Substitutions in a minibinder against a DUF3244 domain-containing protein

The target is a DUF3244 domain-containing protein from Bacteroidaceae.

Target sequence: MKPFLLGCLFALVCINAFGEEVNIELQKKEKEAGTRSLSFAPTATHDGNALYIYYEDYLLTNLQVTVKDLSGNTVYSNVIIVSYNQPYAFALNNVESGEYMLELSYENKSLYGYFYIIKH

Starting binder sequence: MNIYELLKLKRKVNKFFRTLNLGLTAIIVYYIFSGELPDEVLIKMVLGHILLTIIKIIIISKIDKEIKKAIAEQEEEQQKQQKNQ

A model of the two together, with the target as the first chain:
């Protein structure tokens, strides 16, 4: 009885974790050592269905958003506006399970990060 | 509701059910190993936990549907603004 009930509880924990936002770790393309360039940079998450772009400061205009697969094919591209109270969201339609690269470009800066999509 | 409000709602719902799931799991694990409760009671507790998980899935699914709708509306509005410039 104990192994069966413990197995059920493990499955429930896993099911409850699905669909929550997962942070996409972004890195600068600049390789300068030392201090930060800006106090605020955009951040990104995904929940398996959509990506969400956040900015903690008042306004960021002309933010270029690109998502590529590892073969270099662009699967999403747009120029967006984000603010403290208005994150930007977009869906990744017609994508297969796999690893993708998110690239954010703004104000002479570029950020990139990798994330994995699991298709059900 | 706009995308920001929908995301805040989704996070609040996920936080509530994550806390509930962790608490219920911890309580059930404790009683599985303590042996203070008969197996019939433990099974009912697990079934209750399953029911709560189903309720979460339904609520989150409805919120996700609204987010998808809001994304489509956002994309239409941005396309119109770019075209007018």
């Amino acid at each position: 009885m104990k192994p069966f009930l413990l197995g059920c509880l493990f499955a429930l924990v896993c099911i409850n974790a699905f669909g929550e936002e997962v942070n996409i770790e972004l890195q600068k393309k600049e390789k300068e050592a030392g201090t930060r360039s800006l106090s605020f940079a955009p951040t990104a998450t995904h929940d398996g269905n959509a990506l969400y772009i956040y900015y903690e400061d008042y306004l960021l205009t002309n933010l270029q958003v690109t998502v590529k697969d590892l073969s270099g094919n662009t699967v999403y591209s747009n120029v967006i506006i984000v603010s403290y109270n208005q994150p930007y969201a977009f869906a990744l339609n017609n994508v297969e399970s796999g690893e993708y690269m998110l690239e954010l470009s703004y104000e002479n800066k570029s950020l990139y990060g990798y994330f994995y999509i699991i298709k059900h | 509701m706009n995308i920001y409000e929908l995301l805040k709602l989704k996070r609040k719902v996920n936080k509530f059910f994550r806390t509930l799931n962790l608490g219920l799991t911890a309580i059930i694990v404790y009683y599985i190993f303590s042996g203070e409760l008969p197996d019939e009671v433990l099974i009912k507790m697990v079934l209750g936990h399953i029911l709560l998980t189903i309720i979460k899935i339904i609520i989150i699914s409805k919120i996700d549907k609204e987010i998808k709708k809001a994304i489509a509306e956002q994309e239409e509005e941005q396309q119109k603004q770019q075209k007018n410039q």

All structures and binding effects here are model predictions, and experiments might show otherwise.

The first mutant changes binder Tyr4 to Ala and Glu75 to Asp. Tyr4 lies against target Asn85 and Pro87, while Glu75 grazes target Phe90. Predicted affinity is higher than that of the starting design, and this mutant becomes the current lead. Ala4 retains the Pro87 contact, and Asp75 hydrogen-bonds to target Tyr88. Either the smaller residue at 4 or the new bond could account for the gain.

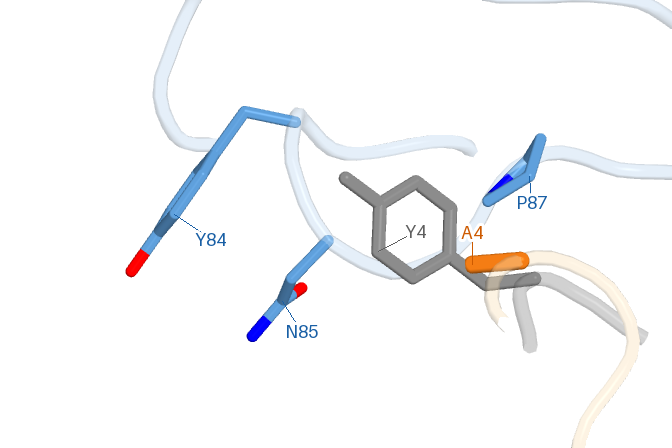
Tyr4 to Ala near target Tyr84, Asn85 and Pro87, with the old side chain gray, the new one orange and target residues blue. Throughout, dashed lines are the polar contacts of just the one model drawn; the description keeps to bonds found in a majority of the models.

The next mutant combines Lys56 to Arg with Asp75 to Glu. Lys56 hydrogen-bonds to the backbone of target Asn16, and Asp75 to Tyr88. The mutant is predicted to bind about as well as the current lead, which stays. Arg56 rests against Asn16 and bonds to the target Phe18 backbone, while Glu75 loses the Tyr88 bond. That bond may be dispensable, or arginine may compensate for it.

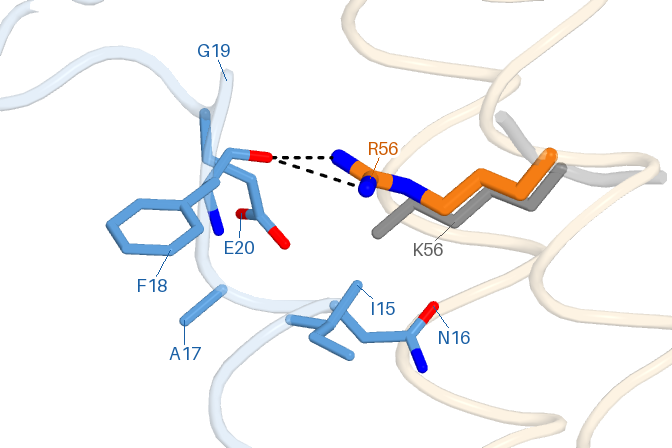
Lys56 to Arg beside target residues Ile15 to Glu20.

His49 to Asp and Lys56 to His alter the second binder helix, where His49 contacts target Leu12 and Lys56 bonds to the Asn16 backbone. The computed effect on binding is unfavorable. Asp49 still meets Leu12 and His56 bonds to Asn16, but binder Leu42 loses its contact with target Leu5. A carboxylate beside leucine may be costly to desolvate, and histidine lacks the reach and dependable charge of lysine.

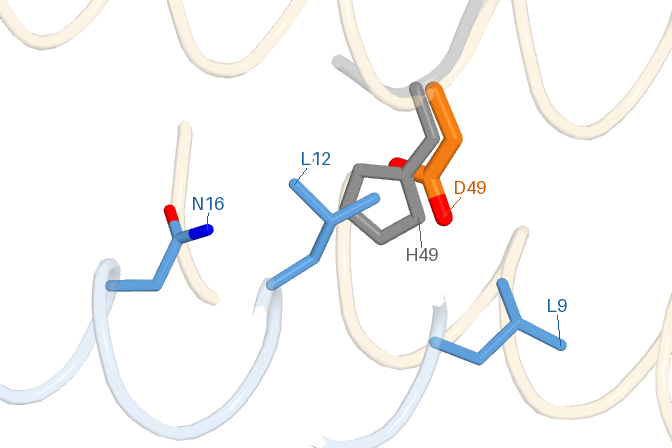
His49 to Asp near target Leu9, Leu12 and Asn16.

Ile3 to His and Leu42 to Gly replace residues that sit against target Ala89 and Leu5, respectively. In the model, this is a large setback. His3 keeps the Ala89 contact and bonds to the target Pro87 backbone, whereas Gly42 scarcely reaches Leu5. Both substitutions remove aliphatic surface, and glycine also tends to destabilize a helix, so either could be responsible.

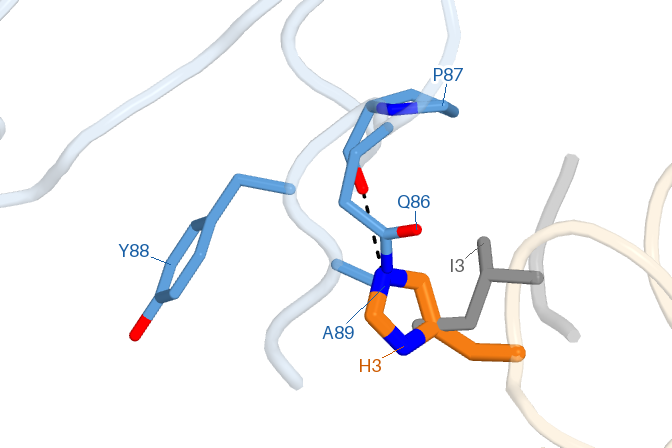
Ile3 to His beside target Gln86, Pro87, Tyr88 and Ala89.

Lys10 to Arg is paired with Val29 to Ile. Lys10 forms a salt bridge with target Asp47 and bonds to the Gly19 backbone, while Val29 only brushes target Leu6 and Leu9. Expected affinity stands about level with that of the current lead, and neither substitution is kept. Arg10 bridges to target Glu21 as well as Asp47 and bonds to Tyr52 in place of Gly19; Ile29 remains peripheral. Either cation appears to suit this acidic site.

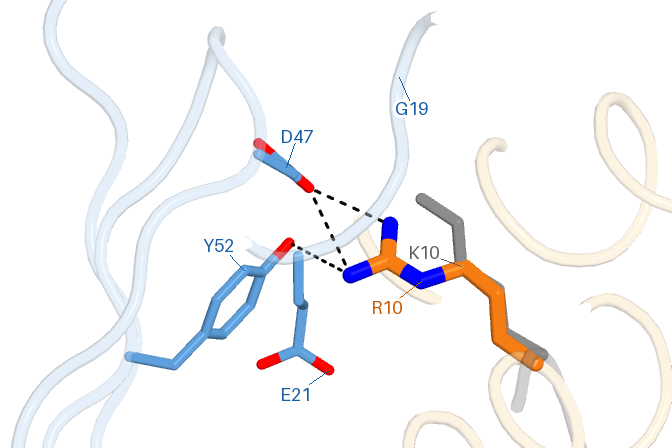
Lys10 to Arg among target Gly19, Glu21, Asp47 and Tyr52.

Ile50 to Leu and Ile67 to Tyr change the binder residues touching target Leu12 and Tyr52, respectively. Modelled affinity is lower than that of the current lead. Both contacts persist and Tyr67 also reaches Ala89, but binder Ile71 loses target Phe90. The bulkier ring may disturb neighboring packing, although its effect cannot be separated from that of Leu50.

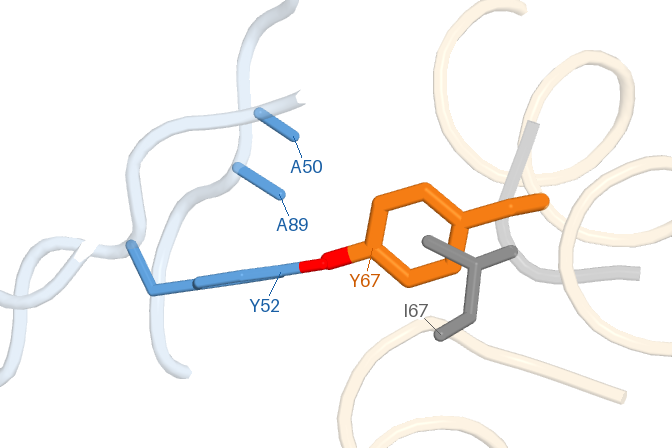
Ile67 to Tyr near target Ala50, Tyr52 and Ala89.

In the following mutant, Ile32 to Ser accompanies Gln78 to Ile. Ile32 nestles against Lys2, Leu5 and Leu6 of the target's N-terminal helix, and Gln78 against target Tyr88. This mutant is predicted to be a much weaker binder than the current lead. Ser32 retains only a backbone hydrogen bond to Lys2, and Ile78 makes no lasting contact. Uncovering the target leucines is a plausible cause, and the loss at Tyr88 may add to it.

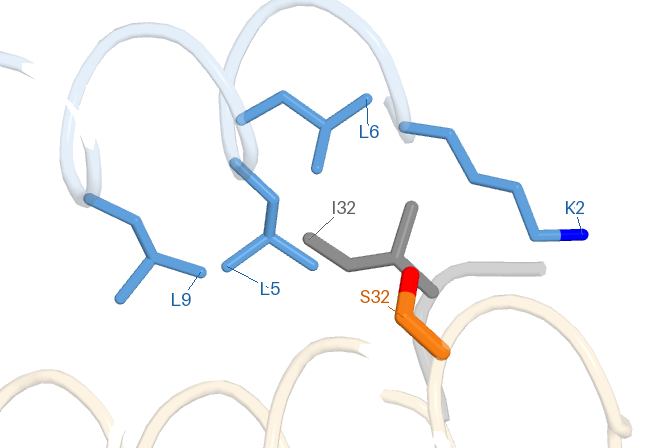
Ile32 to Ser near target Lys2, Leu5, Leu6 and Leu9.

Lys10 to Arg is tested again, now with Gln74 to Val. Lys10 engages target Asp47 and Gly19, while Gln74 lies against Tyr88 and bonds to the Ala89 backbone. The predicted effect is roughly neutral, leaving the current lead in place. Arg10 again pairs with Glu21 and Asp47, and Val74 loses the bond and only skims Tyr88. The glutamine contacts therefore seem expendable, at least alongside Arg10.

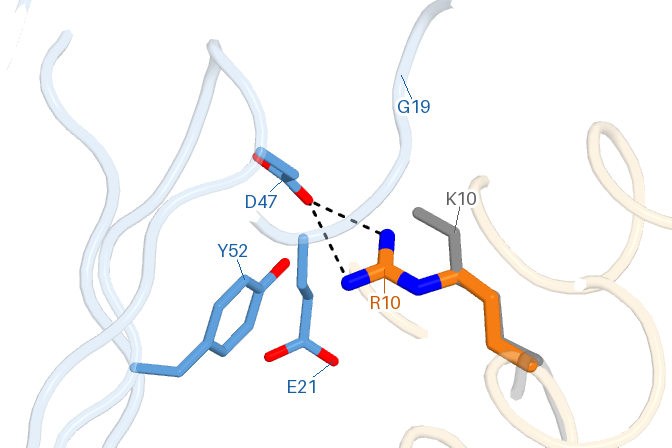
Lys10 to Arg with target Gly19, Glu21, Asp47 and Tyr52.

Phe17 to Met and Lys56 to Glu both lie near target Asn16, which Phe17 touches lightly and whose backbone bonds to Lys56. The computed result is a setback. Met17 has no stable target contact, Glu56 hardly meets Asn16, and binder Thr53 loses its own bond to that residue. Glutamate cannot donate a hydrogen bond to a backbone carbonyl and brings negative charge near target Glu20, which may explain why this mutant fares worse than the one with Arg56.

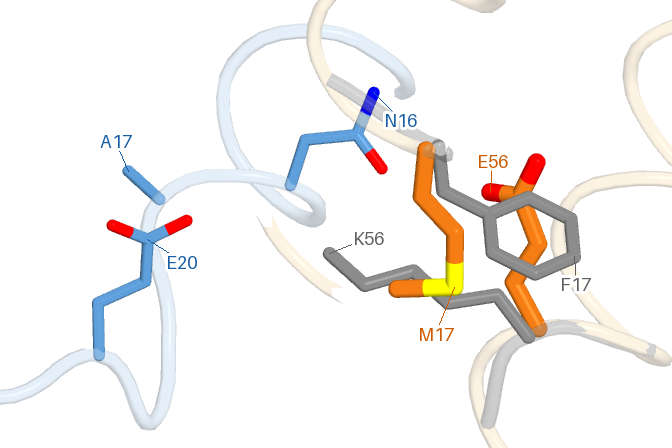
Lys56 to Glu and Phe17 to Met near target Asn16, Ala17 and Glu20.

Asn21 to Leu and Ile50 to Phe replace binder residues in contact with target Asn16 and Leu12, respectively. Predicted affinity stands about level with that of the current lead, which is retained. Leu21 largely withdraws from Asn16, and Phe50 stays against Leu12. Meanwhile, binder His49 gains a contact with Leu9 and Lys56 an additional bond to Asn16. Small losses and gains may cancel, and position 50 appears to have room for a ring.

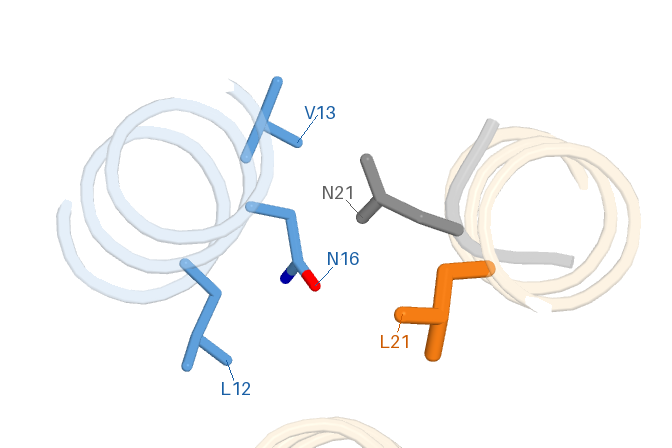
Asn21 to Leu near target Leu12, Val13 and Asn16.

Ile3 to Leu and Lys10 to Tyr alter the first binder helix, where Ile3 contacts target Ala89 and Lys10 engages Asp47 and Gly19. Modelled affinity is far lower than that of the current lead. Leu3 shifts from Ala89 to Pro87. Tyr10 keeps the Gly19 bond and lies against Glu21, but cannot form the Asp47 salt bridge. Since arginine is tolerated, the missing charge is a likely cause, though both mutants that replace Ile3 also fare very poorly.

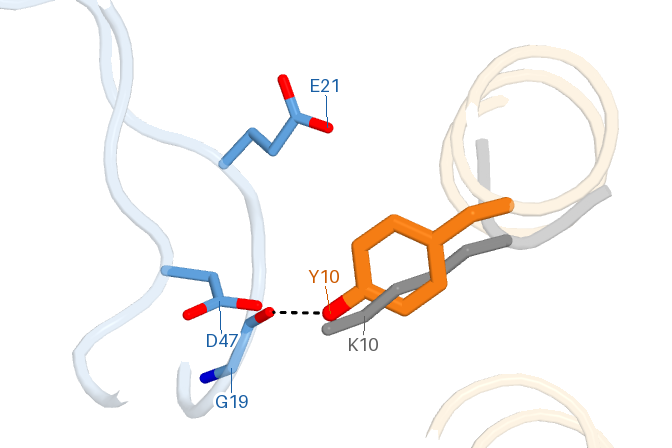
Lys10 to Tyr among target Gly19, Glu21 and Asp47.

Ala4 to Tyr is combined with Asp64 to Val. Ala4 touches target Pro87, and Asp64 sits close to the like charge of target Asp47. The mutant is expected to bind more weakly than the current lead. Tyr4 regains the Asn85 contact, while Val64 removes the charge pairing but finds no consistent partner. The contacts alone do not explain the decline, although it agrees with the first mutant in suggesting that alanine suits position 4 better.

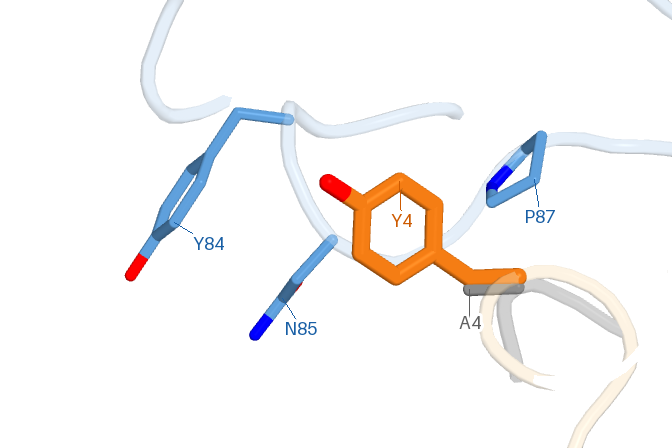
Ala4 to Tyr beside target Tyr84, Asn85 and Pro87.

Asn21 to Ser is tested with Asp64 to Asn. Asn21 rests against target Asn16, and Asp64 lies near Asp47. The predicted effect is favorable, and this mutant becomes the current lead. Ser21 adds a hydrogen bond to Asn16, and Asn64 contacts target Asn49. Binder Val46 and Thr53 gain contacts with Leu9 and Ile15, although Leu42 loses Leu5. Asparagine plausibly relieves repulsion while remaining polar, unlike valine, but the serine bond could equally contribute.

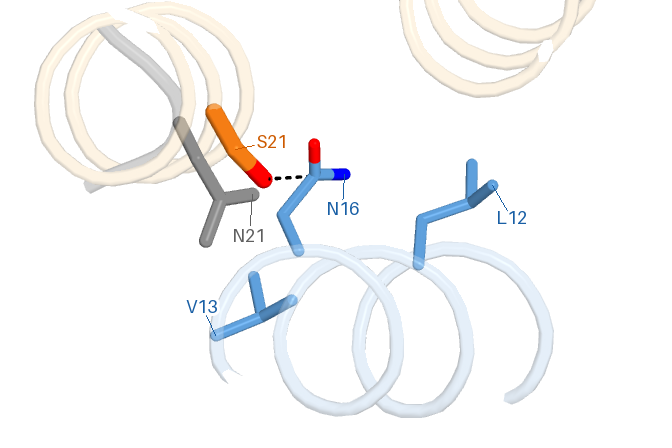
Asn21 to Ser near target Leu12, Val13 and Asn16.

Lys68 to Met and Gln78 to Asn are introduced into this new lead. Lys68 contacts target Asn49, while Gln78 lies against Ile81 and Tyr88 and bonds to the Ile81 backbone. The modelled outcome is a setback. Met68 only grazes Asn49 and Ala91, Asn78 makes no persistent contact, and binder Asn64 and Gln74 lose their contacts too. This end of the second helix appears to loosen from the target, through either substitution or both.

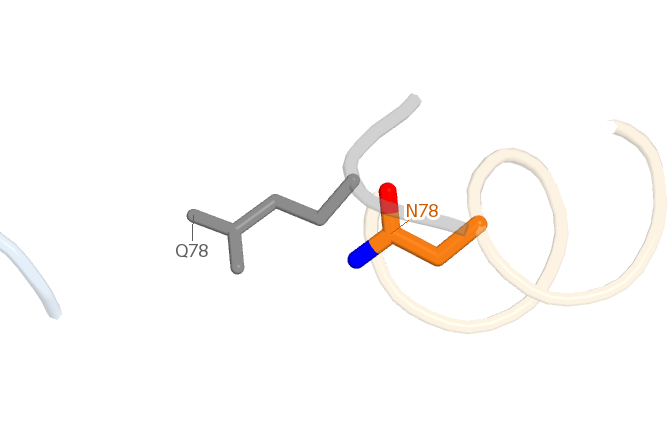
Gln78 to Asn, with the old binder laid onto the new pose and no target residue close enough to draw.

Gln78 to Asn is next paired with Gln82 to Leu. The two glutamines bond to the backbone of target Ile81 and Val79, respectively. Computed affinity stands about level with that of the current lead, so neither substitution is kept. Binder Asn78 now bonds to the backbone of both Val79 and Ile81 and contacts Ile80 and Tyr88, while Leu82 rests on Val79. The shorter amide can thus serve here, suggesting that the preceding loss owes something to Met68, unless Leu82 compensates.

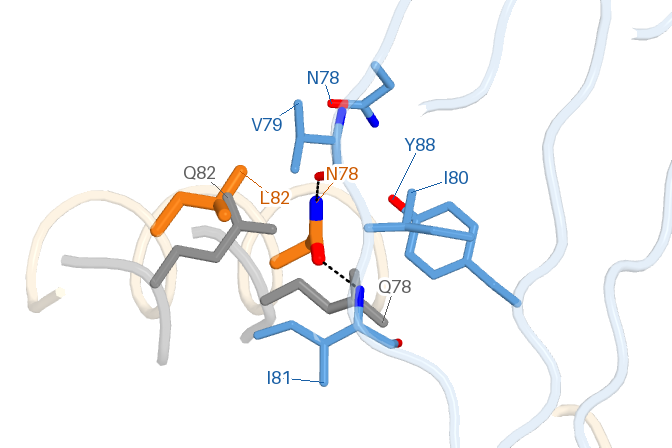
Gln78 to Asn and Gln82 to Leu near target Asn78, Val79, Ile80, Ile81 and Tyr88.

Phe17 to Leu and Lys68 to Leu replace a light touch on target Asn16 and a contact with target Asn49. Predicted affinity is lower than that of the current lead. Leu17 has no steady partner, and Leu68 still meets Asn49, but the binder loses the packing of Asn64 on Asn49, Ser21 on Asn16 and Val46 on Leu9. As with Met68, a nonpolar residue may fit poorly beside this polar loop. However, both mutants lacking Phe17 also decline, so that ring may matter indirectly.

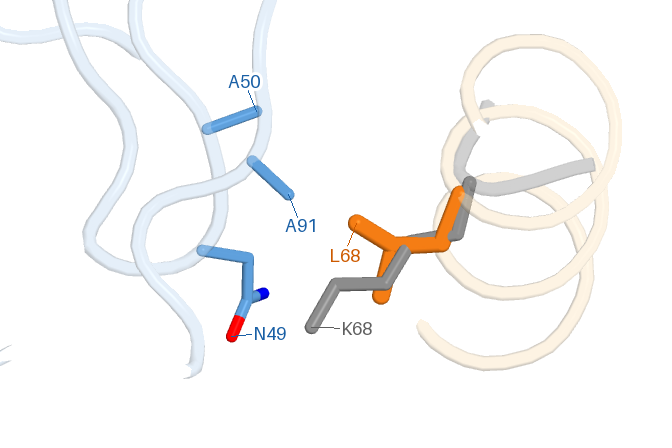
Lys68 to Leu near target Asn49, Ala50 and Ala91.

The best design overall carries Tyr4 to Ala, Asn21 to Ser, Asp64 to Asn and Glu75 to Asp. It is predicted to bind better than the starting design, with a confidently modelled interface.

Final binder sequence: MNIAELLKLKRKVNKFFRTLSLGLTAIIVYYIFSGELPDEVLIKMVLGHILLTIIKIIIISKINKEIKKAIAEQDEEQQKQQKNQ

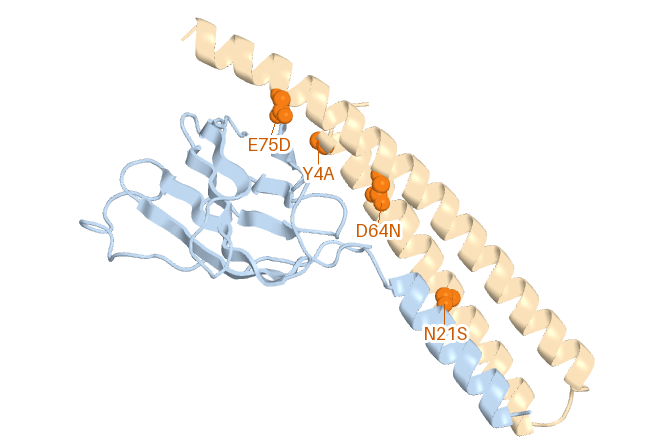
The final complex, with the target pale blue, the binder pale orange and side chains that differ from the start as orange spheres.

Because the substitutions come in pairs, preferences at single positions remain inferences. Along the target's N-terminal helix, the predictions favor nonpolar cover for Leu5, Leu6, Leu9 and Leu12, supplied by binder Ile28, Ile32, Phe33, Val46 and Ile50. Around target Asn16 they favor hydrogen-bond donors: Ser21, Thr53 and lysine or arginine at 56. The acidic target residues Glu20, Glu21 and Asp47 are met by binder Arg18, Arg11 and lysine or arginine at 10, with neutral, polar Asn64 and Lys68 beside target Asn49.

Against the target's strands and adjoining loops, the predictions favor binder Ile3 and Ile71 at Ala89, Leu7 at Tyr52 and Tyr54, a small residue at 4, and an amide at 78 to reach the target backbone. They disfavor mutants that strip hydrophobic bulk from 32 or 42, put acids at 49 or 56, remove the charge at 10, enlarge 67, make 68 nonpolar, or replace Ile3 or Phe17.